Side-chain swaps in a minibinder against a Paracoccus type III secretion protein

Target, a type III secretion protein from Paracoccus: MMTSAVPADQTDDLHLLMATAILCGQRGVEAHLLPVFDSWALAYPRDALAGIGRGLYLLGQGDAESAFQTIRHAAENSLTRADQARDVLESLAADLPQYAG

Starting binder: SKLFGLTFEEAAEIHAEIFDISEKRAKKFIESLISFGMEDLYEALFKFLAEVKKSGDLEAAKKRRKKLQ

Predicted starting complex, target first:
Amino acid sequence: MMTSAVPADQTDDLHLLMATAILCGQRGVEAHLLPVFDSWALAYPRDALAGIGRGLYLLGQGDAESAFQTIRHAAENSLTRADQARDVLESLAADLPQYAG
Amino acid sequence: SKLFGLTFEEAAEIHAEIFDISEKRAKKFIESLISFGMEDLYEALFKFLAEVKKSGDLEAAKKRRKKLQ
């Protein structure tokens, strides 16, 4: 049934859920979004989107150290979307250089 | 009725625009959040969409969504 290592595109319901959760989570919402990101990581363990989402959510919650660690790990260890995780990391490092190391 | 100043139909319309999907699909997606017990995300989504509508930041939201492809 599942025949591809590349995660589904925006027409997939799980991807739409992830993208929605990430946009909401960046704004420091009270919602408990980690289970959404964990579900993506279970479905697509080599794709960086879960780490991107988790990291941006943590940053919105005020935990910049964990956010940088999470996004850096995704950029270094993912097979897909690693470039997107790297771009996010670089953008955050420009704004918060004390956590860039 | 309204949540954070948006009807369900208004929220689906804005969500569809941000994610470049049909309004029918956005309605189904938003309804499913309740069905899967994701009530806090449902409220967070309405709050986010209301903020986008109020601020006029629709193009910024679309830009951020595109980075998640």
């Amino acid at each position: 049934m599942m025949t591809s290592a590349v995660p589904a595109d925006q027409t997939d319901d799980l991807h739409l859920l992830m993208a929605t959760a990430i946009l909401c989570g960046q704004r420091g919402v009270e919602a408990h979004l980690l289970p959404v990101f964990d579900s993506w990581a279970l479905a697509y363990p080599r794709d960086a989107l879960a780490g991107i989402g988790r990291g941006l959510y943590l940053l919105g919650q005020g935990d910049a150290e964990s956010a940088f660690q999470t996004i850096r790990h995704a950029a270094e260890n993912s097979l897909t979307r690693a470039d997107q995780a790297r771009d996010v990391l670089e953008s955050l490092a420009a704004d918060l250089p004390q956590y860039a190391g | 009725s309204k949540l954070f100043g948006l009807t369900f139909e208004e929220a689906a319309e804005i969500h569809a625009e941000i994610f470049d999907i049909s309004e029918k699909r956005a309605k189904k997606f938003i309804e499913s959040l309740i069905s899967f017990g994701m009530e806090d995300l449902y409220e967070a989504l309405f709050k986010f969409l209301a903020e986008v509508k109020k601020s006029g930041d629709l193009e910024a939201a679309k830009k951020r969504r595109k980075k998640l492809q």

All structures and binding effects described here were predicted by computation, and none is an experimental finding.

1. The binder swap F29W, in helix 2, was disfavored by the calculation, so the starting binder remained the template, the best design so far. F29 had rested against target L16, L17 and T20. Tryptophan kept those partners and reached target D13, but binder I21 lost its packing on L16. The larger ring may have disturbed the fit of its neighbors.

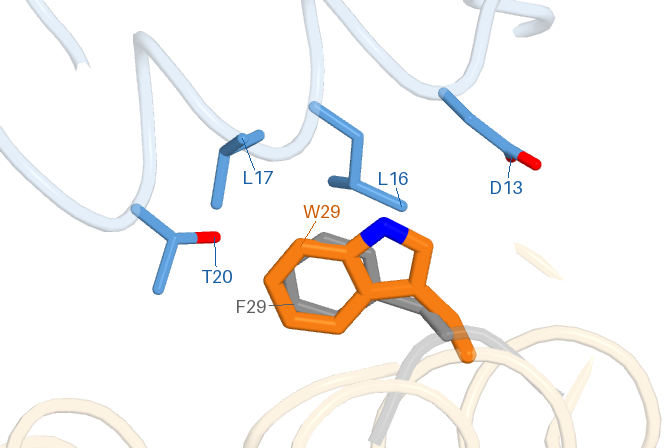
F29W beside target D13, L16, L17 and T20, with the old side chain gray, the new one orange and target residues blue. Each close-up shows one of several predicted models, with close polar atoms joined by dashes; the text follows the consensus of the predictions, so the two can differ.

2. With F48Q in binder helix 3, the modelled interface deteriorated sharply. The phenyl ring had covered target L23, C24 and R27, whereas glutamine met C24, R27 and V29 and left L23. The salt bridge from binder E51 to target R27 disappeared, as did the backbone hydrogen bond from binder L68 to target H15. A polar amide was probably a poor cover for this largely nonpolar patch.

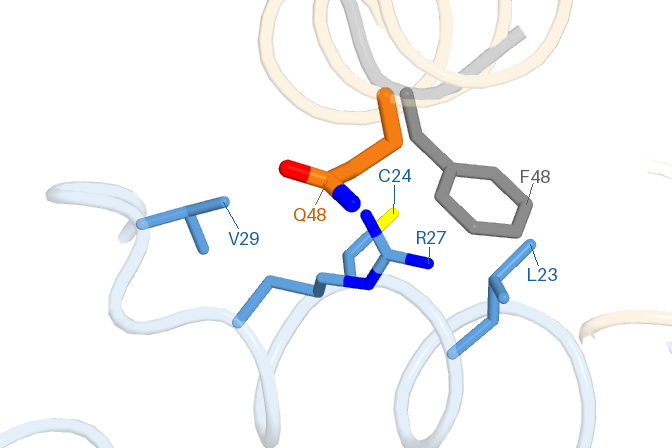
F48Q with target L23, C24, R27 and V29.

3. Combining F19L, R25E and F29I greatly decreased predicted affinity, and the variant could not be placed reliably on the target. In the template, F19 of helix 1 lay across target L16, A19, T20 and L23, while R25 of helix 2 formed a salt bridge with target D13. Removing the aromatic rings and putting an acid near D13 were both plausible costs, but their shares could not be separated.

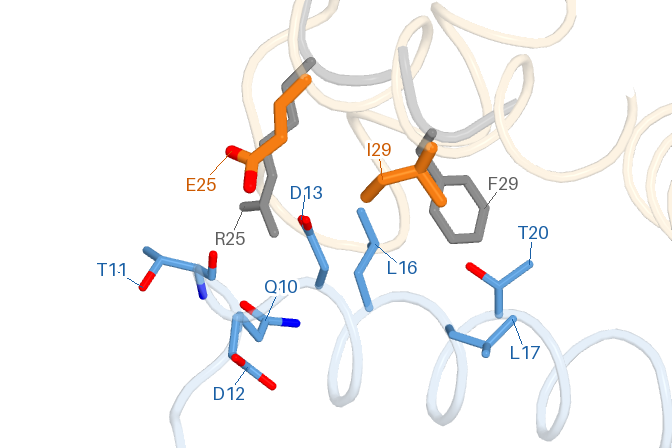
F29I and R25E laid onto the template's pose, near target Q10, T11, D13, L16, L17 and T20.

4. The variant carrying I18L, F29L and E51I was strongly disfavored by the calculation. Binder position 18 only grazed target L23 before and after. L29 kept target L16 and L17 but exchanged T20 for D13, and I51 gave up the salt bridge to target R27 with little packing in return. Binder D40 also lost contact with target A31 and the H32 backbone. Poorer coverage of T20 may have contributed, though no swap was isolated.

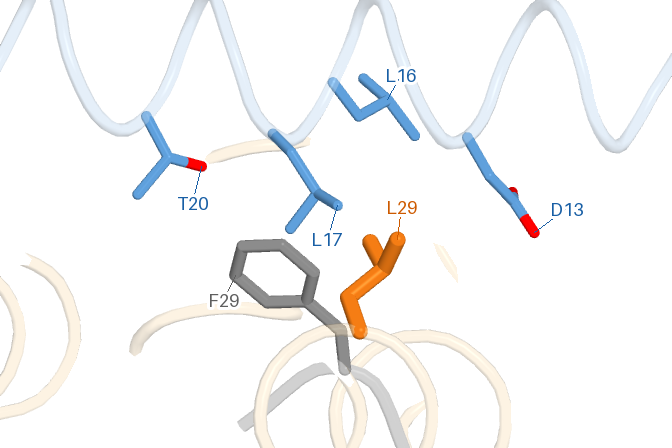
F29L with target D13, L16, L17 and T20.

5. Together, L45F, F48L and R65K made the modelled interaction much weaker, leaving no dependable binding mode. In the template, L45 and F48 shared target C24, with L45 also on T20 and F48 on L23 and R27; binder R65 was peripheral. Moving the ring by a helical turn preserved the hydrophobic character, which suggested that the placement of bulk mattered too.

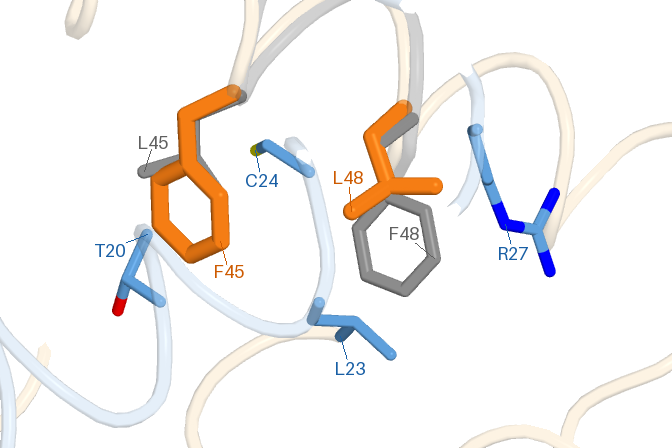
F48L and L45F with target T20, L23, C24 and R27.

6. After F19Y, F29Y and M38L, predicted affinity fell steeply, and the binder's position became uncertain. Both template phenylalanines had contacted target L16 and T20, and M38, in a binder loop, had leaned on target L17. Burying tyrosine hydroxyls without hydrogen-bond partners is costly and could have been responsible, but there were no trustworthy new contacts to confirm it.

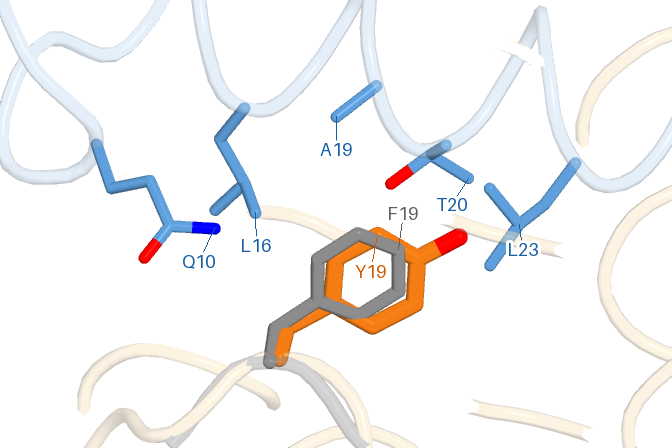
F19Y laid onto the template's pose, near target Q10, L16, A19, T20 and L23.

7. F19I, R25S and L41S caused a large deterioration of the modelled interface, with no convincing complex. The swaps removed the ring spanning target L16 to L23, the charge paired with target D13, and the helix 3 leucine seated against target C24 and L33. The loss of nonpolar surface at separate parts of the site was a likely cause.

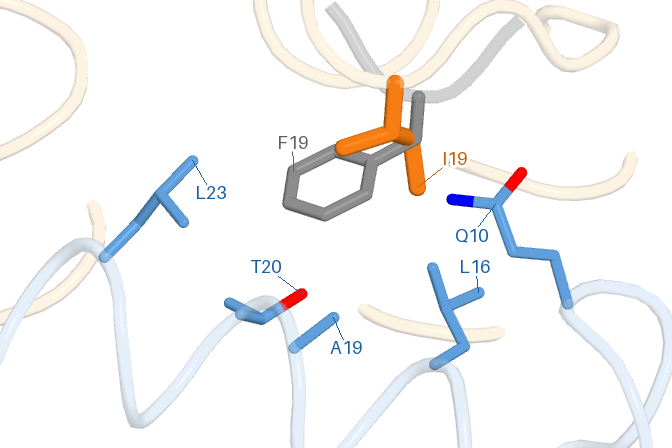
F19I laid onto the template's pose, near target Q10, L16, A19, T20 and L23.

8. R25K alone left predicted affinity essentially unchanged and was not adopted. Arginine had hydrogen-bonded to the backbone of target Q10 and T11 and paired with D13, while lysine merely brushed D9, D13 and L16. That polar network apparently contributed little, at least while a positive charge remained nearby.

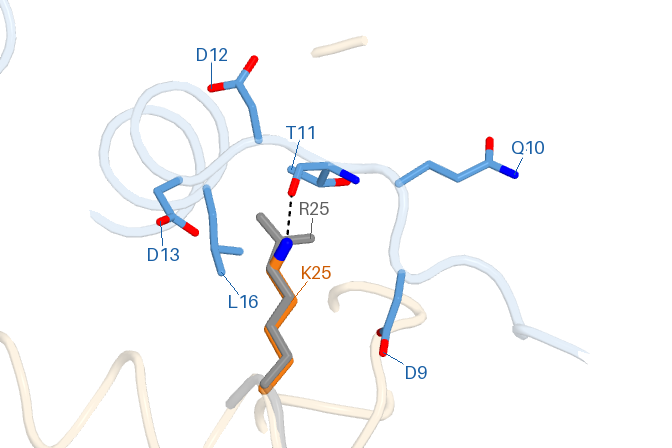
R25K with target D9, Q10, T11, D12, D13 and L16.

9. When F29I was tried by itself, the modelled interaction became far weaker. Isoleucine contacted target D13 and lost L16, L17 and T20. New contacts elsewhere, including a salt bridge from binder K28 to target D13, did not compensate. The short, beta-branched side chain seemed unable to match the ring's reach, and this swap could have accounted for much of the loss in variant 3.

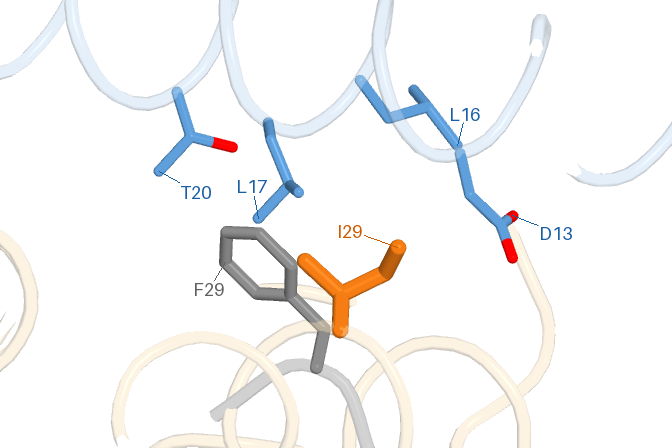
F29I with target D13, L16, L17 and T20.

10. The set R25V, E51R and Q69K was heavily disfavored by the calculation and yielded no reliable placement. Valine could not replace the salt bridge to target D13, and R51 put a positive charge where glutamate had paired with target R27. The binder's terminal Q69 had contacted target Q10 and R81. Repulsion from R27 was a reasonable suspect, though it was not tested alone.

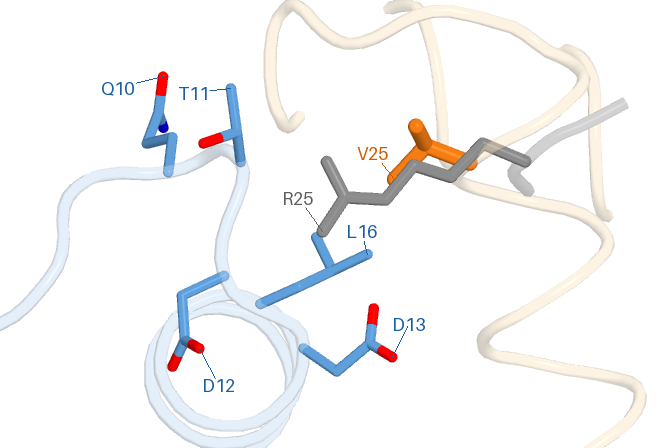
R25V laid onto the template's pose, near target Q10, T11, D12, D13 and L16.

11. With F36K, D40E and A60E, the modelled interface improved, and all three swaps entered the template. In helix 3, E40 preserved aspartate's packing on target A31 and its hydrogen bonds to H32, and added packing against H32, perhaps through its extra methylene. Binder positions 36 and 60 had no persistent target contact before or after. D40E was thus the visible change at the interface, but indirect effects of the other swaps could not be excluded.

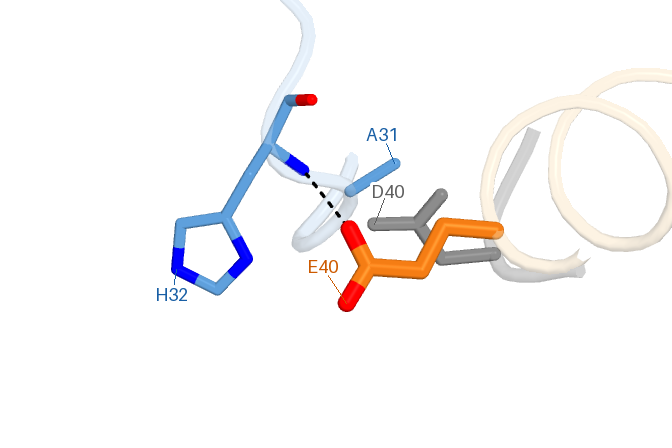
D40E with target A31 and H32.

12. Introducing F19Y, L45I and L68R into the new template sharply decreased predicted affinity, and no well-defined complex emerged. L68, in binder helix 4, had nestled against target A19, I22 and L23, a nonpolar surface that probably suited arginine poorly. The hydroxyl added at position 19 and the altered branching at 45, both near target T20, might also have contributed.

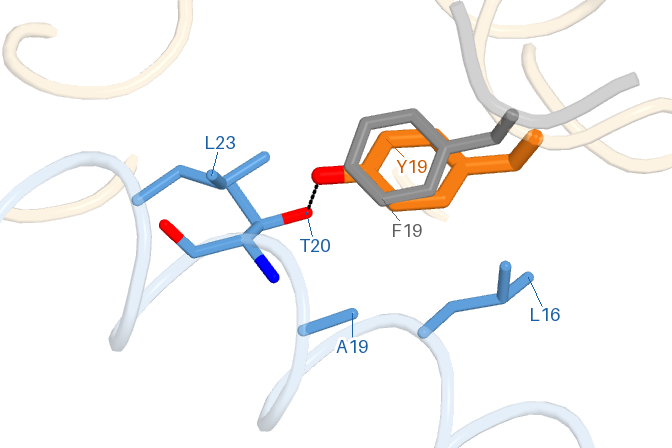
F19Y with target L16, A19, T20 and L23.

13. R65L, in helix 4, made the modelled interaction weaker. Arginine had only skimmed target L23, and leucine made similarly faint contact with A19 and L23. Nearby, binder L68 lost its packing on target A19 and its backbone hydrogen bond to target H15. The swap may have unsettled the end of the helix without supplying useful packing of its own.

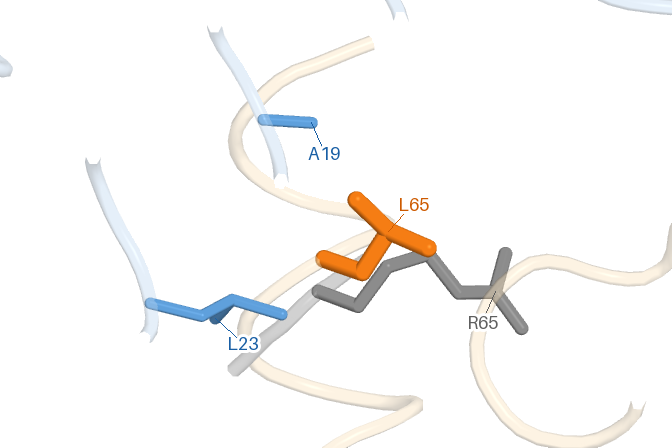
R65L with target A19 and L23.

14. A61L, also in helix 4, was disfavored by the calculation. Alanine had been in marginal contact with target L23, and the larger leucine found no steady partner on the target. A salt bridge appeared between binder D57 and target R27, so the contacts did not explain the decline.

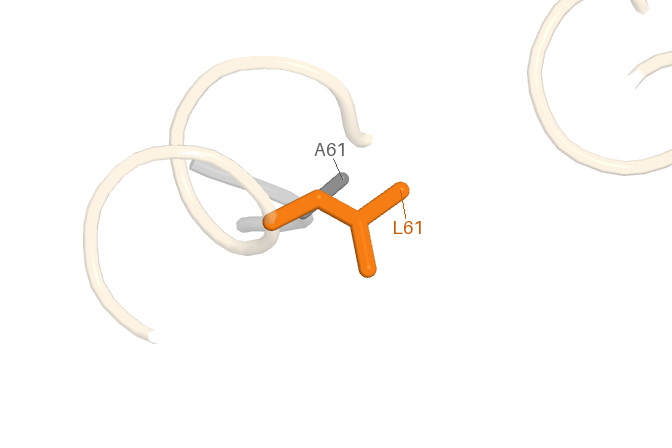
A61L, with no target residue close enough to be drawn.

15. Under I21M, L68A and Q69F, the modelled interface deteriorated greatly. M21 kept the binder loop's contact with target L16, and F69 packed against target H15 and A19, where the template's glutamine had been only loosely engaged. A68, however, gave up leucine's packing on target A19, I22 and L23, and binder F19 lost target T20. Shortening L68 was the likeliest cause, though the other swaps may have shared in it.

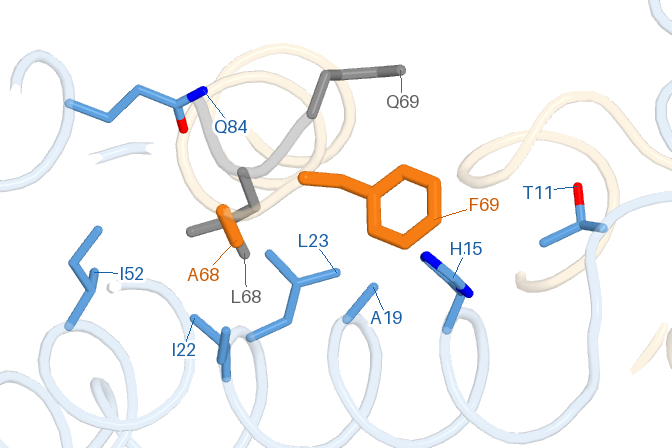
L68A and Q69F with target residues including H15, A19, I22 and L23.

16. K67F made no appreciable difference to predicted affinity, and the template kept its lysine. That helix 4 residue had scarcely reached target Q84, whereas phenylalanine lay against Q84, D87 and V88 and made a backbone hydrogen bond to Q84. The added contact at this rim may have been offset by the cost of covering polar groups.

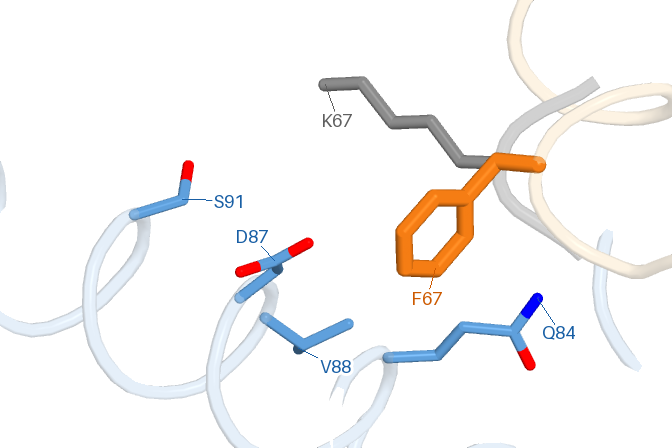
K67F with target Q84, D87, V88 and S91.

17. The combination of L41W, L45I and R65Y decreased predicted affinity. W41 retained target A21 and L33 and spread onto L17, A31 and V36, while Y65 gained target A19. However, neither W41 nor I45 kept the leucines' contact with target C24, and binder F29 lost target T20. The extra bulk seemed to extend the interface at the expense of its central fit.

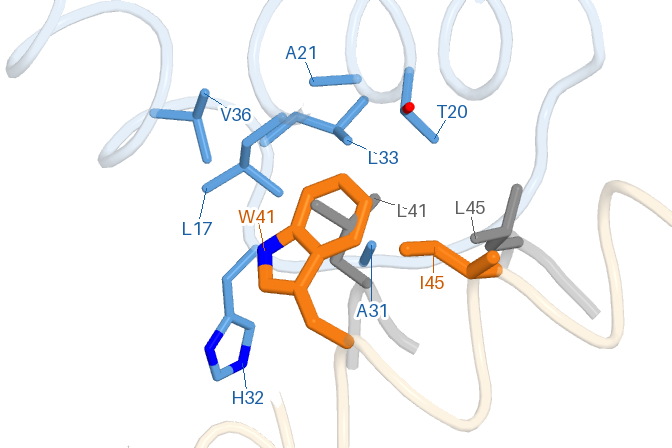
L41W and L45I with target L17, T20, A21, A31, H32, L33 and V36.

18. The single swap E51L made the modelled interaction stronger and was carried into the template. Leucine replaced the salt bridge to target R27 with packing against the same residue. Binder K47 gained contact with target V29 and a hydrogen bond to the E30 backbone, binder L41 traded target L33 for L17, and binder E40 lost target A31 and a hydrogen bond to H32. Leucine probably suited the aliphatic part of R27. Isoleucine had hardly reached it in variant 4, although other swaps clouded that comparison.

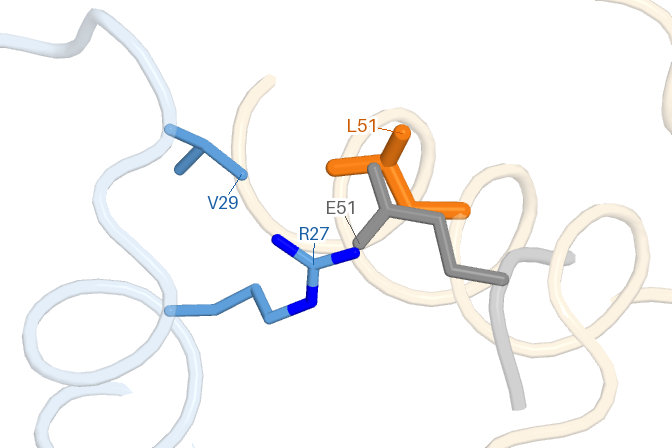
E51L with target R27 and V29.

The best design overall carried F36K, D40E, E51L and A60E. It was favored over the starting binder by the calculation, and its interface was predicted with confidence.

Final binder: SKLFGLTFEEAAEIHAEIFDISEKRAKKFIESLISKGMEELYEALFKFLALVKKSGDLEEAKKRRKKLQ

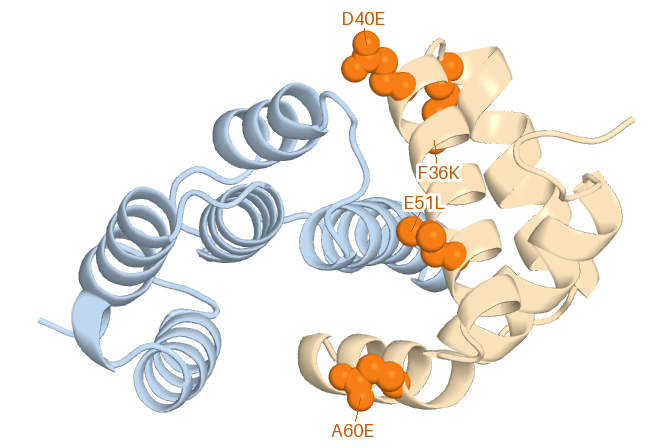
The whole final complex, with the target pale blue, the binder pale orange and side chains that differ from the start as orange spheres.

For this target, the predictions favored a closely fitted nonpolar face over the helix running from L16 to R27. Binder F19, F29 and F48 formed its center, flanked by M38, L41, L45 and L68. The evidence for phenylalanine was clearest at position 29, where tryptophan and isoleucine each lowered predicted affinity, and at 48, where glutamine did so. Support for F19 and those leucines came from their contacts and from combined swaps, and was less direct.

Around that center, the calculation favored leucine at binder position 51 against target R27, and glutamate at 40 beside target H32, the latter introduced only alongside K36 and E60. Either arginine or lysine served at binder position 25 near target D13. The predictions argued against shrinking or enlarging the central side chains, making them polar, or placing leucine at binder positions 61 or 65. Extra contacts at the rim were no assurance of higher predicted affinity, especially when packing on target L16, T20, L23 or C24 was lost in exchange.